User: Which surface of archaeal endonuclease III does this 94-residue minibinder cover?

Target sequence: MAINGEQVLPIDVHIFRIMKRLGIADEKDTYERLRAKLETEILPNQRTKSHLILIEFGRQVCRTQNPKCEYCPIKGYCEVKKT

Starting binder: MSIFKILLFMALAIILQRLGSSKKIRNLMKKLGIALKEDRSMEDMLNLGEEAVKDYGEKAKAGKRFIKKAKKDINSEDKVLDDMEDFIFEIKSQ

Predicted structure:
Amino acid sequence: MAINGEQVLPIDVHIFRIMKRLGIADEKDTYERLRAKLETEILPNQRTKSHLILIEFGRQVCRTQNPKCEYCPIKGYCEVKKT
Amino acid sequence: MSIFKILLFMALAIILQRLGSSKKIRNLMKKLGIALKEDRSMEDMLNLGEEAVKDYGEKAKAGKRFIKKAKKDINSEDKVLDDMEDFIFEIKSQ
Repeated sequence: MAINGEQVLPIDVHIFRIMKRLGIADEKDTYERLRAKLETEILPNQRTKSHLILIEFGRQVCRTQNPKCEYCPIKGYCEVKKT
Repeated sequence: MSIFKILLFMALAIILQRLGSSKKIRNLMKKLGIALKEDRSMEDMLNLGEEAVKDYGEKAKAGKRFIKKAKKDINSEDKVLDDMEDFIFEIKSQ
């Protein structure tokens, strides 16, 4: 059951992989550990704006969810790769 | 590396991706990722974004506004986050 009424920073599989490529998460981190790391740096009143940025990055830069297309994290705009 | 720099990276990546996939933009996107991984300053990252947008007109309008505001607000995370929010609403209104 999702936690209702609290602003949490959602971490999905694609964000988790992006954070691994950026060096913030490693292969020993769980989703919960990564969320805790990020929430120590993002104040509760900043989480809504931060989440908006994360969502839009996923929509605009990583338009298609592509687990096999690992980080190359800037390739999110990379329509040319789909050959 | 702070989460704030990651958020700035994401905003700048959106800006660059909207400019297309030319060799110049791909190079600048690559440099932006390296700057983030090397934990370079926020100003360095904003300068890369500025280099990308300077040769574009209408489709870079929102990005130019964001970069200019963010450079002036660089010492306040809250203001830069507001600048990012404004940028996202601006591109979504078009």

Advisor: It covers a largely helical face, where the target's Leu52, Ile53, Leu54 and Phe57 form a hydrophobic patch bordered by polar Gln46, Lys49, Glu56 and Gln60. The binder lays its first and fifth helices against it. All structures and effects on binding here come from a prediction model, and none is measured.

User: The first mutant combines p.Lys37Met and p.Ile88Gln. Binder Lys37 has no lasting target contact, while Ile88 rests against the target's Leu52, Ile53 and Glu56. What happens?

Advisor: Computed binding goes down, and the model cannot place the binder reliably. A polar amide may suit that hydrophobic patch poorly, though neither edit is tested alone. The starting design remains the running best.

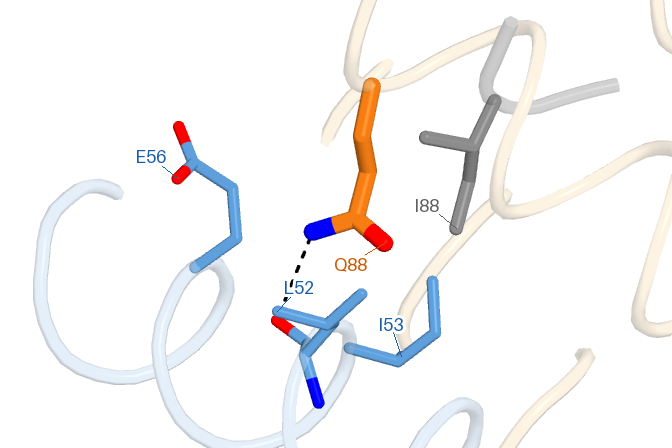
The p.Ile88Gln edit beside target Leu52, Ile53 and Glu56, with the old side chain gray, the new one orange and target residues blue. The close-ups each come from a single predicted structure, whose polar contacts are dashed; the discussion ignores those that don't recur across predictions.

User: What about p.Asn47Asp? This third-helix residue makes no consistent contact with the target.

Advisor: Predicted binding is about the same. Aspartate also stays clear of the target, so its charge probably matters little there. The edit is not kept.

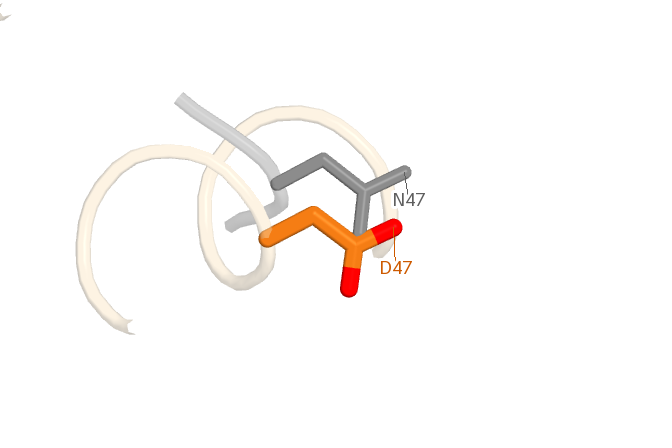
The p.Asn47Asp edit, with no target residue near enough to draw.

User: Binder Glu85, in the fifth helix, lies against target Lys49 and Leu52. How does p.Glu85Gln fare?

Advisor: Computed binding hardly moves, and the running best stands. Glutamine retains Leu52 but loses Lys49, suggesting that a negative charge is dispensable here.

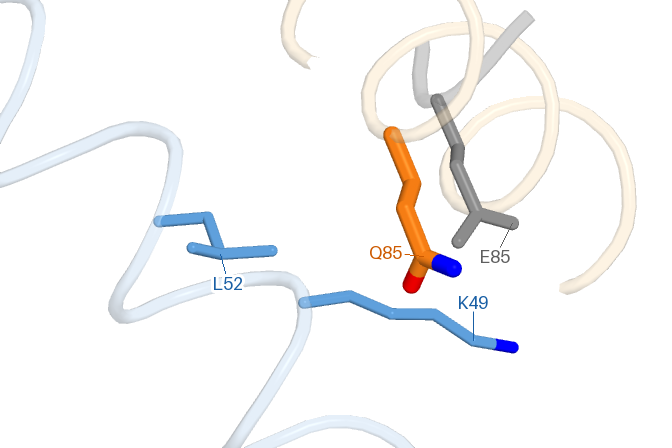
The p.Glu85Gln edit with target Lys49 and Leu52.

User: Next is p.Ile14Thr with p.Ile88Asp. Binder Ile14, in the first helix, meets target Glu56, Phe57 and Gln60, and Ile88 meets Leu52, Ile53 and Glu56.

Advisor: Predicted binding is much weaker, with no dependable docking arrangement, so both are dropped. Each edit makes a hydrophobic contact residue smaller and more polar, and aspartate might also repel target Glu56. Their shares cannot be separated.

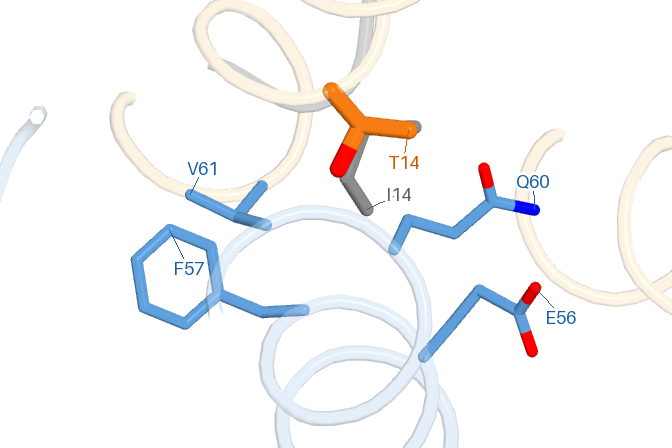
The p.Ile14Thr edit, overlaid on the earlier design's pose, with target Glu56, Phe57, Gln60 and Val61.

User: And p.Met1Glu with p.Glu85Ala? Binder Met1 only grazes target Glu41, while Glu85 touches Lys49 and Leu52.

Advisor: There is little change in computed binding, and neither is kept. Glu1 finds no regular partner, and Ala85 still touches Lys49. Position 85 apparently can manage without a long side chain.

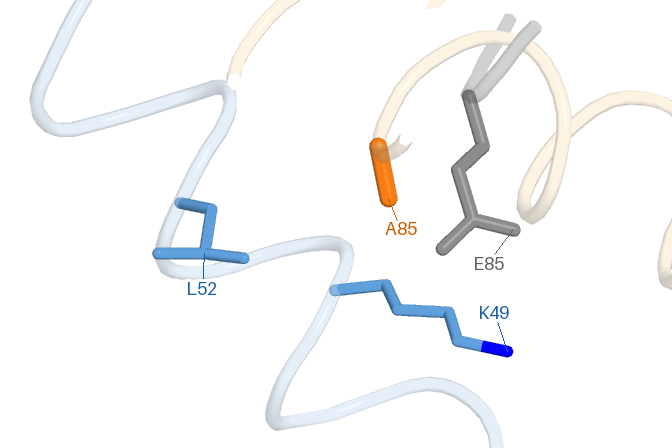
The p.Glu85Ala edit with target Lys49 and Leu52.

User: Binder Met29, in the second helix, has no stable target contact. What does p.Met29Leu do?

Advisor: It leaves predicted binding about level and is not adopted. Leucine does reach target Tyr71 and Pro73, so an added contact need not bring an advantage.

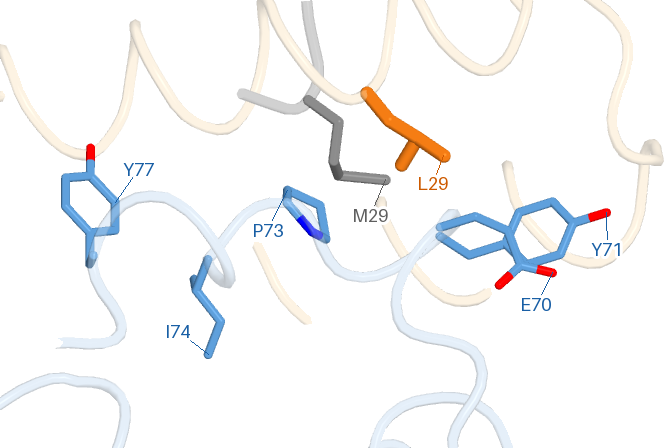
The p.Met29Leu edit near target Glu70, Tyr71, Pro73, Ile74 and Tyr77.

User: Now take p.Phe9Met and p.Arg18Leu. Binder Phe9 sits against target Phe57 and Ile74, and Arg18 just brushes Gln60.

Advisor: Computed binding goes up sharply, making this mutant the running best. Met9 contacts target Pro73, while Leu18 still only brushes Gln60. Binder Met1 gains Tyr77, Ala13 gains Pro73, and the Gly20 backbone hydrogen-bonds to Tyr71. Binder Ile3 loses its backbone hydrogen bond to Glu41, and Ile6 leaves Ile24. Flexible methionine may let the helix settle toward the target's Tyr71 to Ile74 loop, but the credit belongs to the pair.

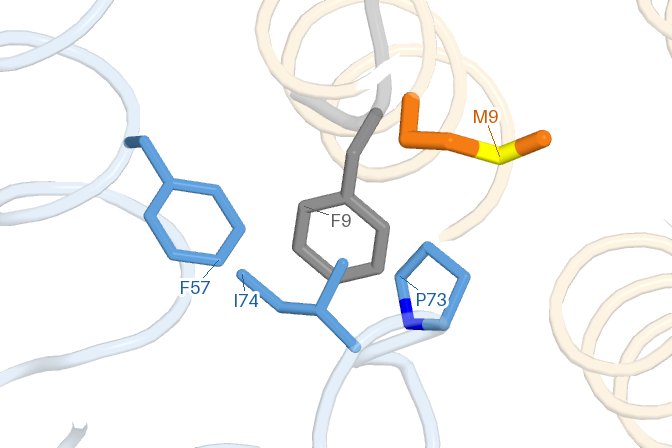
The p.Phe9Met edit with target Phe57, Pro73 and Ile74.

User: Binder Met1 now leans on target Tyr77. What follows from p.Met1Arg?

Advisor: Predicted binding stays much as it is, so methionine remains. Arginine forms a salt bridge with target Glu41, perhaps an even trade for Tyr77. Elsewhere, binder Met9 gains Ile74, Ile88 gains Leu52 and Ile53, and Ile91 loses Glu56.

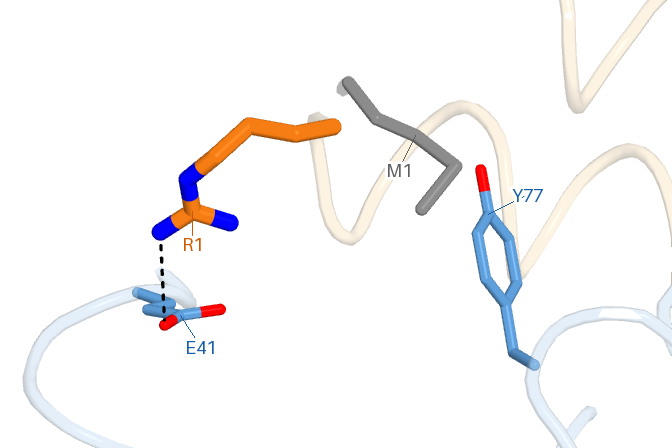
The p.Met1Arg edit with target Glu41 and Tyr77.

User: How about p.Leu16Ile, where the binder's leucine has only glancing contact with target Tyr71?

Advisor: Predicted binding is stronger, and the edit joins the running best. Isoleucine is just as marginal against Tyr71. Binder Ile88 gains Leu52 and Ile53 while Ile91 loses Glu56, but those shifts also accompany p.Met1Arg, so the contacts do not explain the gain.

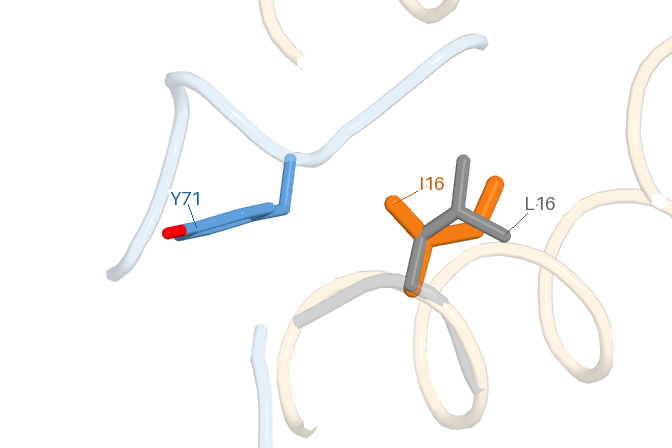
The p.Leu16Ile edit beside target Tyr71.

User: In this running best, binder Met9 nestles against target Pro73 and Ile74. What is the effect of p.Met9Asp?

Advisor: Computed binding goes down steeply, and methionine stays. Aspartate touches the same residues, while binder Leu32 gains Pro73 and Asp78 loses a hydrogen bond to Asn45. The likely cost is holding a charge against nonpolar side chains that cannot replace its surrounding water.

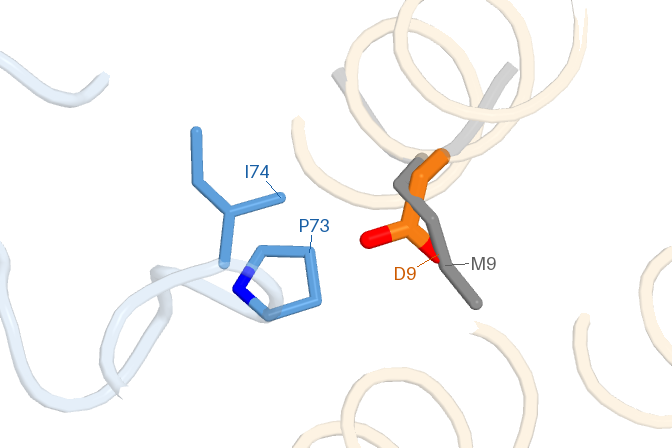
The p.Met9Asp edit with target Pro73 and Ile74.

User: Consider p.Met10Val with p.Asp82Gly. Binder Met10 contacts target Leu54 and Phe57, and Asp82 forms a salt bridge with Lys49.

Advisor: Predicted binding is weaker, so the pair is set aside. Val10 touches Ile53 and Phe57 but misses Leu54, and Gly82 hardly reaches Lys49. Binder Leu7 also loses Ile53 and Ile14 loses Gln60, though Gln17 gains Val61. Shorter reach, the missing salt bridge or glycine's loosening of the helix could each contribute.

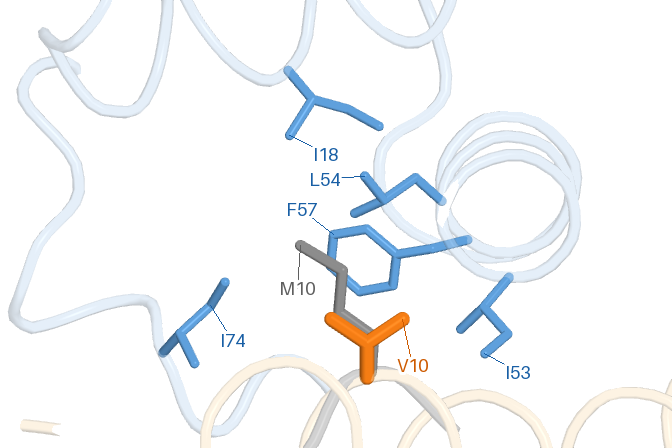
The p.Met10Val edit among target Ile18, Ile53, Leu54, Phe57 and Ile74.

User: What of p.Glu85Asp with p.Ile91Val? Binder Glu85 lies along target Lys49 and Leu52, while Ile91 skims Glu56.

Advisor: Computed binding goes down, and neither carries forward. Asp85 keeps only Lys49, and Val91 has no persistent contact. Binder Ile88 loses Leu52, while Lys92 gains Glu56. Both new residues favor helices less than the old ones, which might disturb the fifth helix.

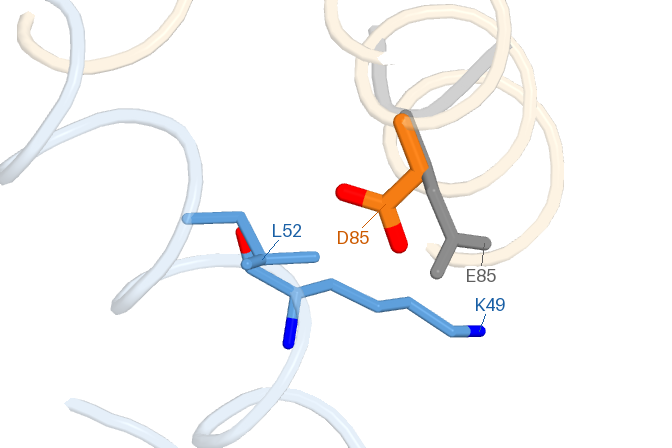
The p.Glu85Asp edit, paired here with p.Ile91Val, beside target Lys49 and Leu52.

User: Another mutant joins p.Met9Ile and p.Ile88Ala. Binder Met9 touches target Pro73 and Ile74, and Ile88 touches Leu52, Ile53 and Glu56.

Advisor: Predicted binding is far weaker, leaving the running best unchanged. Ile9 loses Ile74 and Ala88 loses Glu56. Among other shifts, binder Ala13 leaves Phe57, Met84 leaves Ile53, and Ser21 trades its backbone hydrogen bond to Tyr71 for simple contact. Both replacements are nonpolar, so shape and size probably matter at one or both sites.

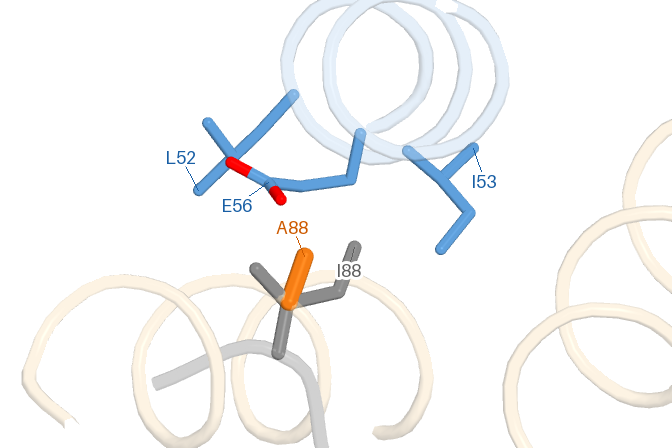
The p.Ile88Ala edit with target Leu52, Ile53 and Glu56.

User: Suppose p.Ile14Thr comes with p.Gln17Ala. Binder Ile14 contacts target Glu56, Phe57 and Gln60, while Gln17 hydrogen-bonds to Gln60 and Lys68 and rests on Tyr71.

Advisor: Computed binding goes down, and both are discarded. Thr14 keeps only Gln60, and Ala17 merely grazes Gln60, Val61 and Lys68. Binder Ile3, Leu7 and Met29 also shed contacts, while Leu18 and Ile91 gain some. Reduced cover of Phe57 and the missing hydrogen bonds are both plausible causes.

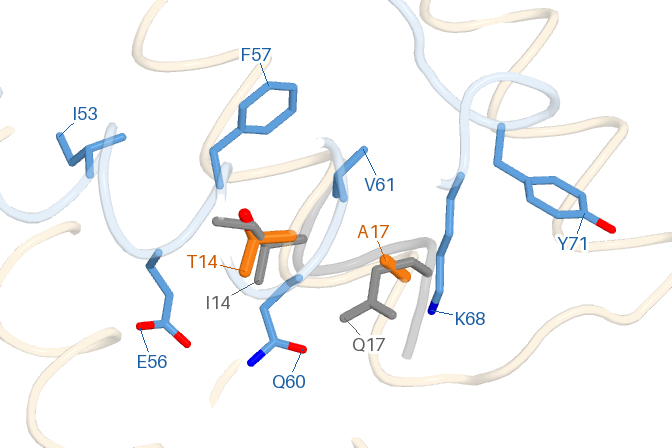
The p.Ile14Thr and p.Gln17Ala edits with target Ile53, Glu56, Phe57, Gln60, Val61, Lys68 and Tyr71.

User: Binder Lys37 now lightly touches target Tyr77. Does p.Lys37Asn matter?

Advisor: Predicted binding is essentially unchanged, so lysine stays. Asparagine hydrogen-bonds to Tyr77, but a bond at the interface edge may do little more than replace one to water.

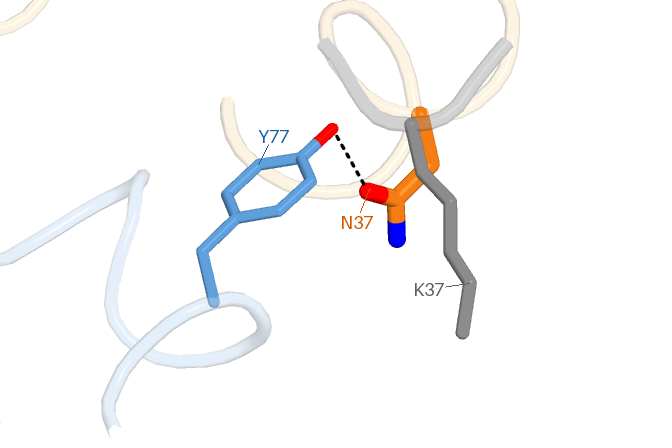
The p.Lys37Asn edit beside target Tyr77.

User: How do p.Leu81Phe and p.Asp82Asn fare together? Binder Leu81 lies against target Gln46 and Lys49, and Asp82 has its salt bridge to Lys49.

Advisor: Computed binding holds about steady, and the pair is not retained. Phe81 keeps the same partners and Asn82 hydrogen-bonds to Lys49, although binder Ile14 loses Gln60, Ile88 loses Leu52, and Asp78 loses its bond to Gln46. A neutral partner for Lys49 seems adequate, at least alongside Phe81.

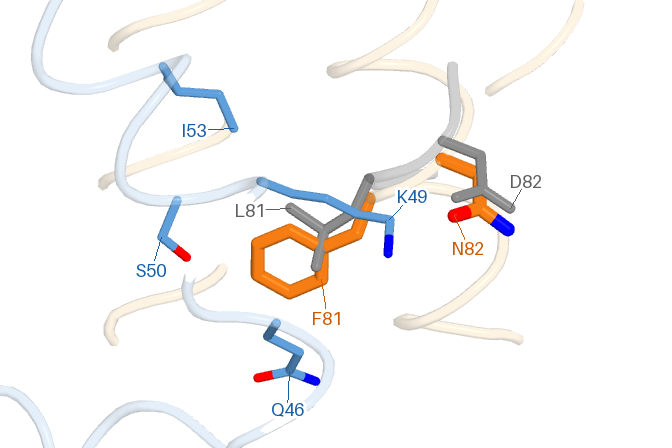
The p.Leu81Phe and p.Asp82Asn edits with target Gln46, Lys49, Ser50 and Ile53.

User: Binder Ile6 makes only faint contact with target Ile74. What happens with p.Ile6His?

Advisor: Predicted binding is weaker, so isoleucine remains. Histidine just skims Ile74 and Tyr77, which explains little. Its polar ring may fit these hydrophobic surroundings poorly.

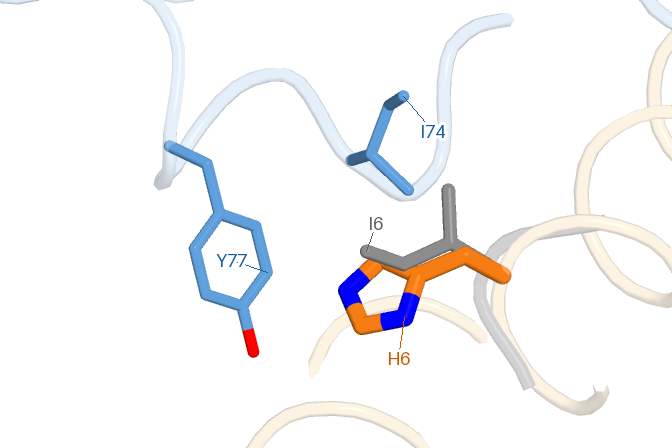
The p.Ile6His edit with target Ile74 and Tyr77.

User: Binder Lys92 sits near target Arg59, and both are positive. What does p.Lys92Met bring?

Advisor: It brings no appreciable shift in computed binding and is not kept. Methionine removes the like-charge pairing but makes no lasting contact, so any repulsion is probably minor.

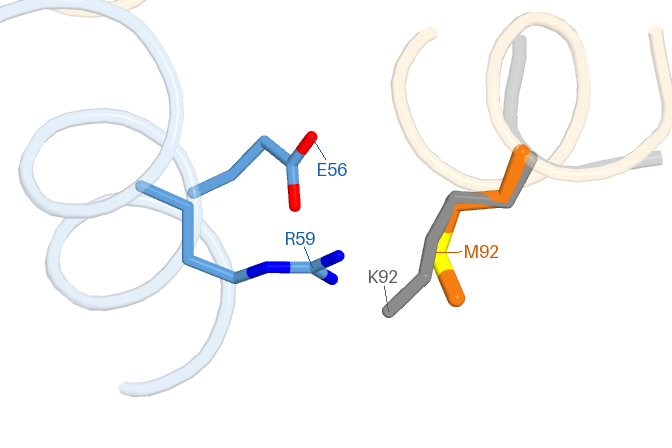
The p.Lys92Met edit near target Glu56 and Arg59.

User: And p.Glu85Asp alone, given binder Glu85's contacts with target Lys49 and Leu52?

Advisor: Computed binding goes down, so glutamate stays. Aspartate loses Lys49 and scarcely meets Leu52, and this edit could account for the earlier decline with p.Ile91Val. Since glutamine and alanine are tolerated in the starting design, shortness alone is an unlikely cause. Aspartate's poor helix preference, with its charge close to the backbone, fits better.

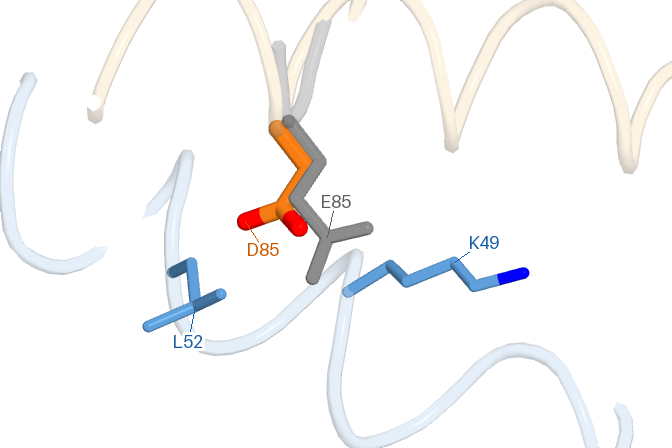
The lone p.Glu85Asp edit with target Lys49 and Leu52.

User: Which design is best overall?

Advisor: The one carrying p.Phe9Met, p.Arg18Leu and p.Leu16Ile. Its predicted binding is much stronger than the starting design's, and its interface is modelled with confidence.

Final binder: MSIFKILLMMALAIIIQLLGSSKKIRNLMKKLGIALKEDRSMEDMLNLGEEAVKDYGEKAKAGKRFIKKAKKDINSEDKVLDDMEDFIFEIKSQ

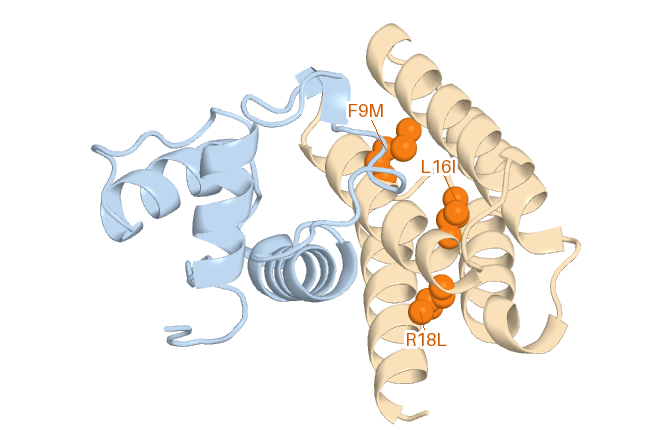
The whole final complex, with the target pale blue, the binder pale orange and side chains that differ from the start as orange spheres.

User: What does this target want from a binder?

Advisor: The predictions favor hydrophobic cover of target Leu52, Ile53, Leu54 and Phe57, supplied by binder Leu7, Met10, Ala13, Ile14, Met84, Ile88 and Phe89. Mutants that shrink positions 10, 14 or 88, or make them polar, lose ground, though always with a second edit present. The favored combination also has Met9 against target Pro73 and Ile74, together with Ile16 and Leu18, whose roles remain unclear.

Around that core, binder Gln17 hydrogen-bonds to target Gln60 and Lys68, the Gly20 and Ser21 backbones to Tyr71, and Asp78 to Asn45 and Gln46. Position 82 offers Lys49 an acid or an amide, and position 85 accepts glutamate, glutamine or alanine. Binder positions 1, 29, 37, 47 and 92 tolerate changes without a clear gain. The clearest things to avoid, according to the predictions, are aspartate at 9 or 85 and histidine at 6.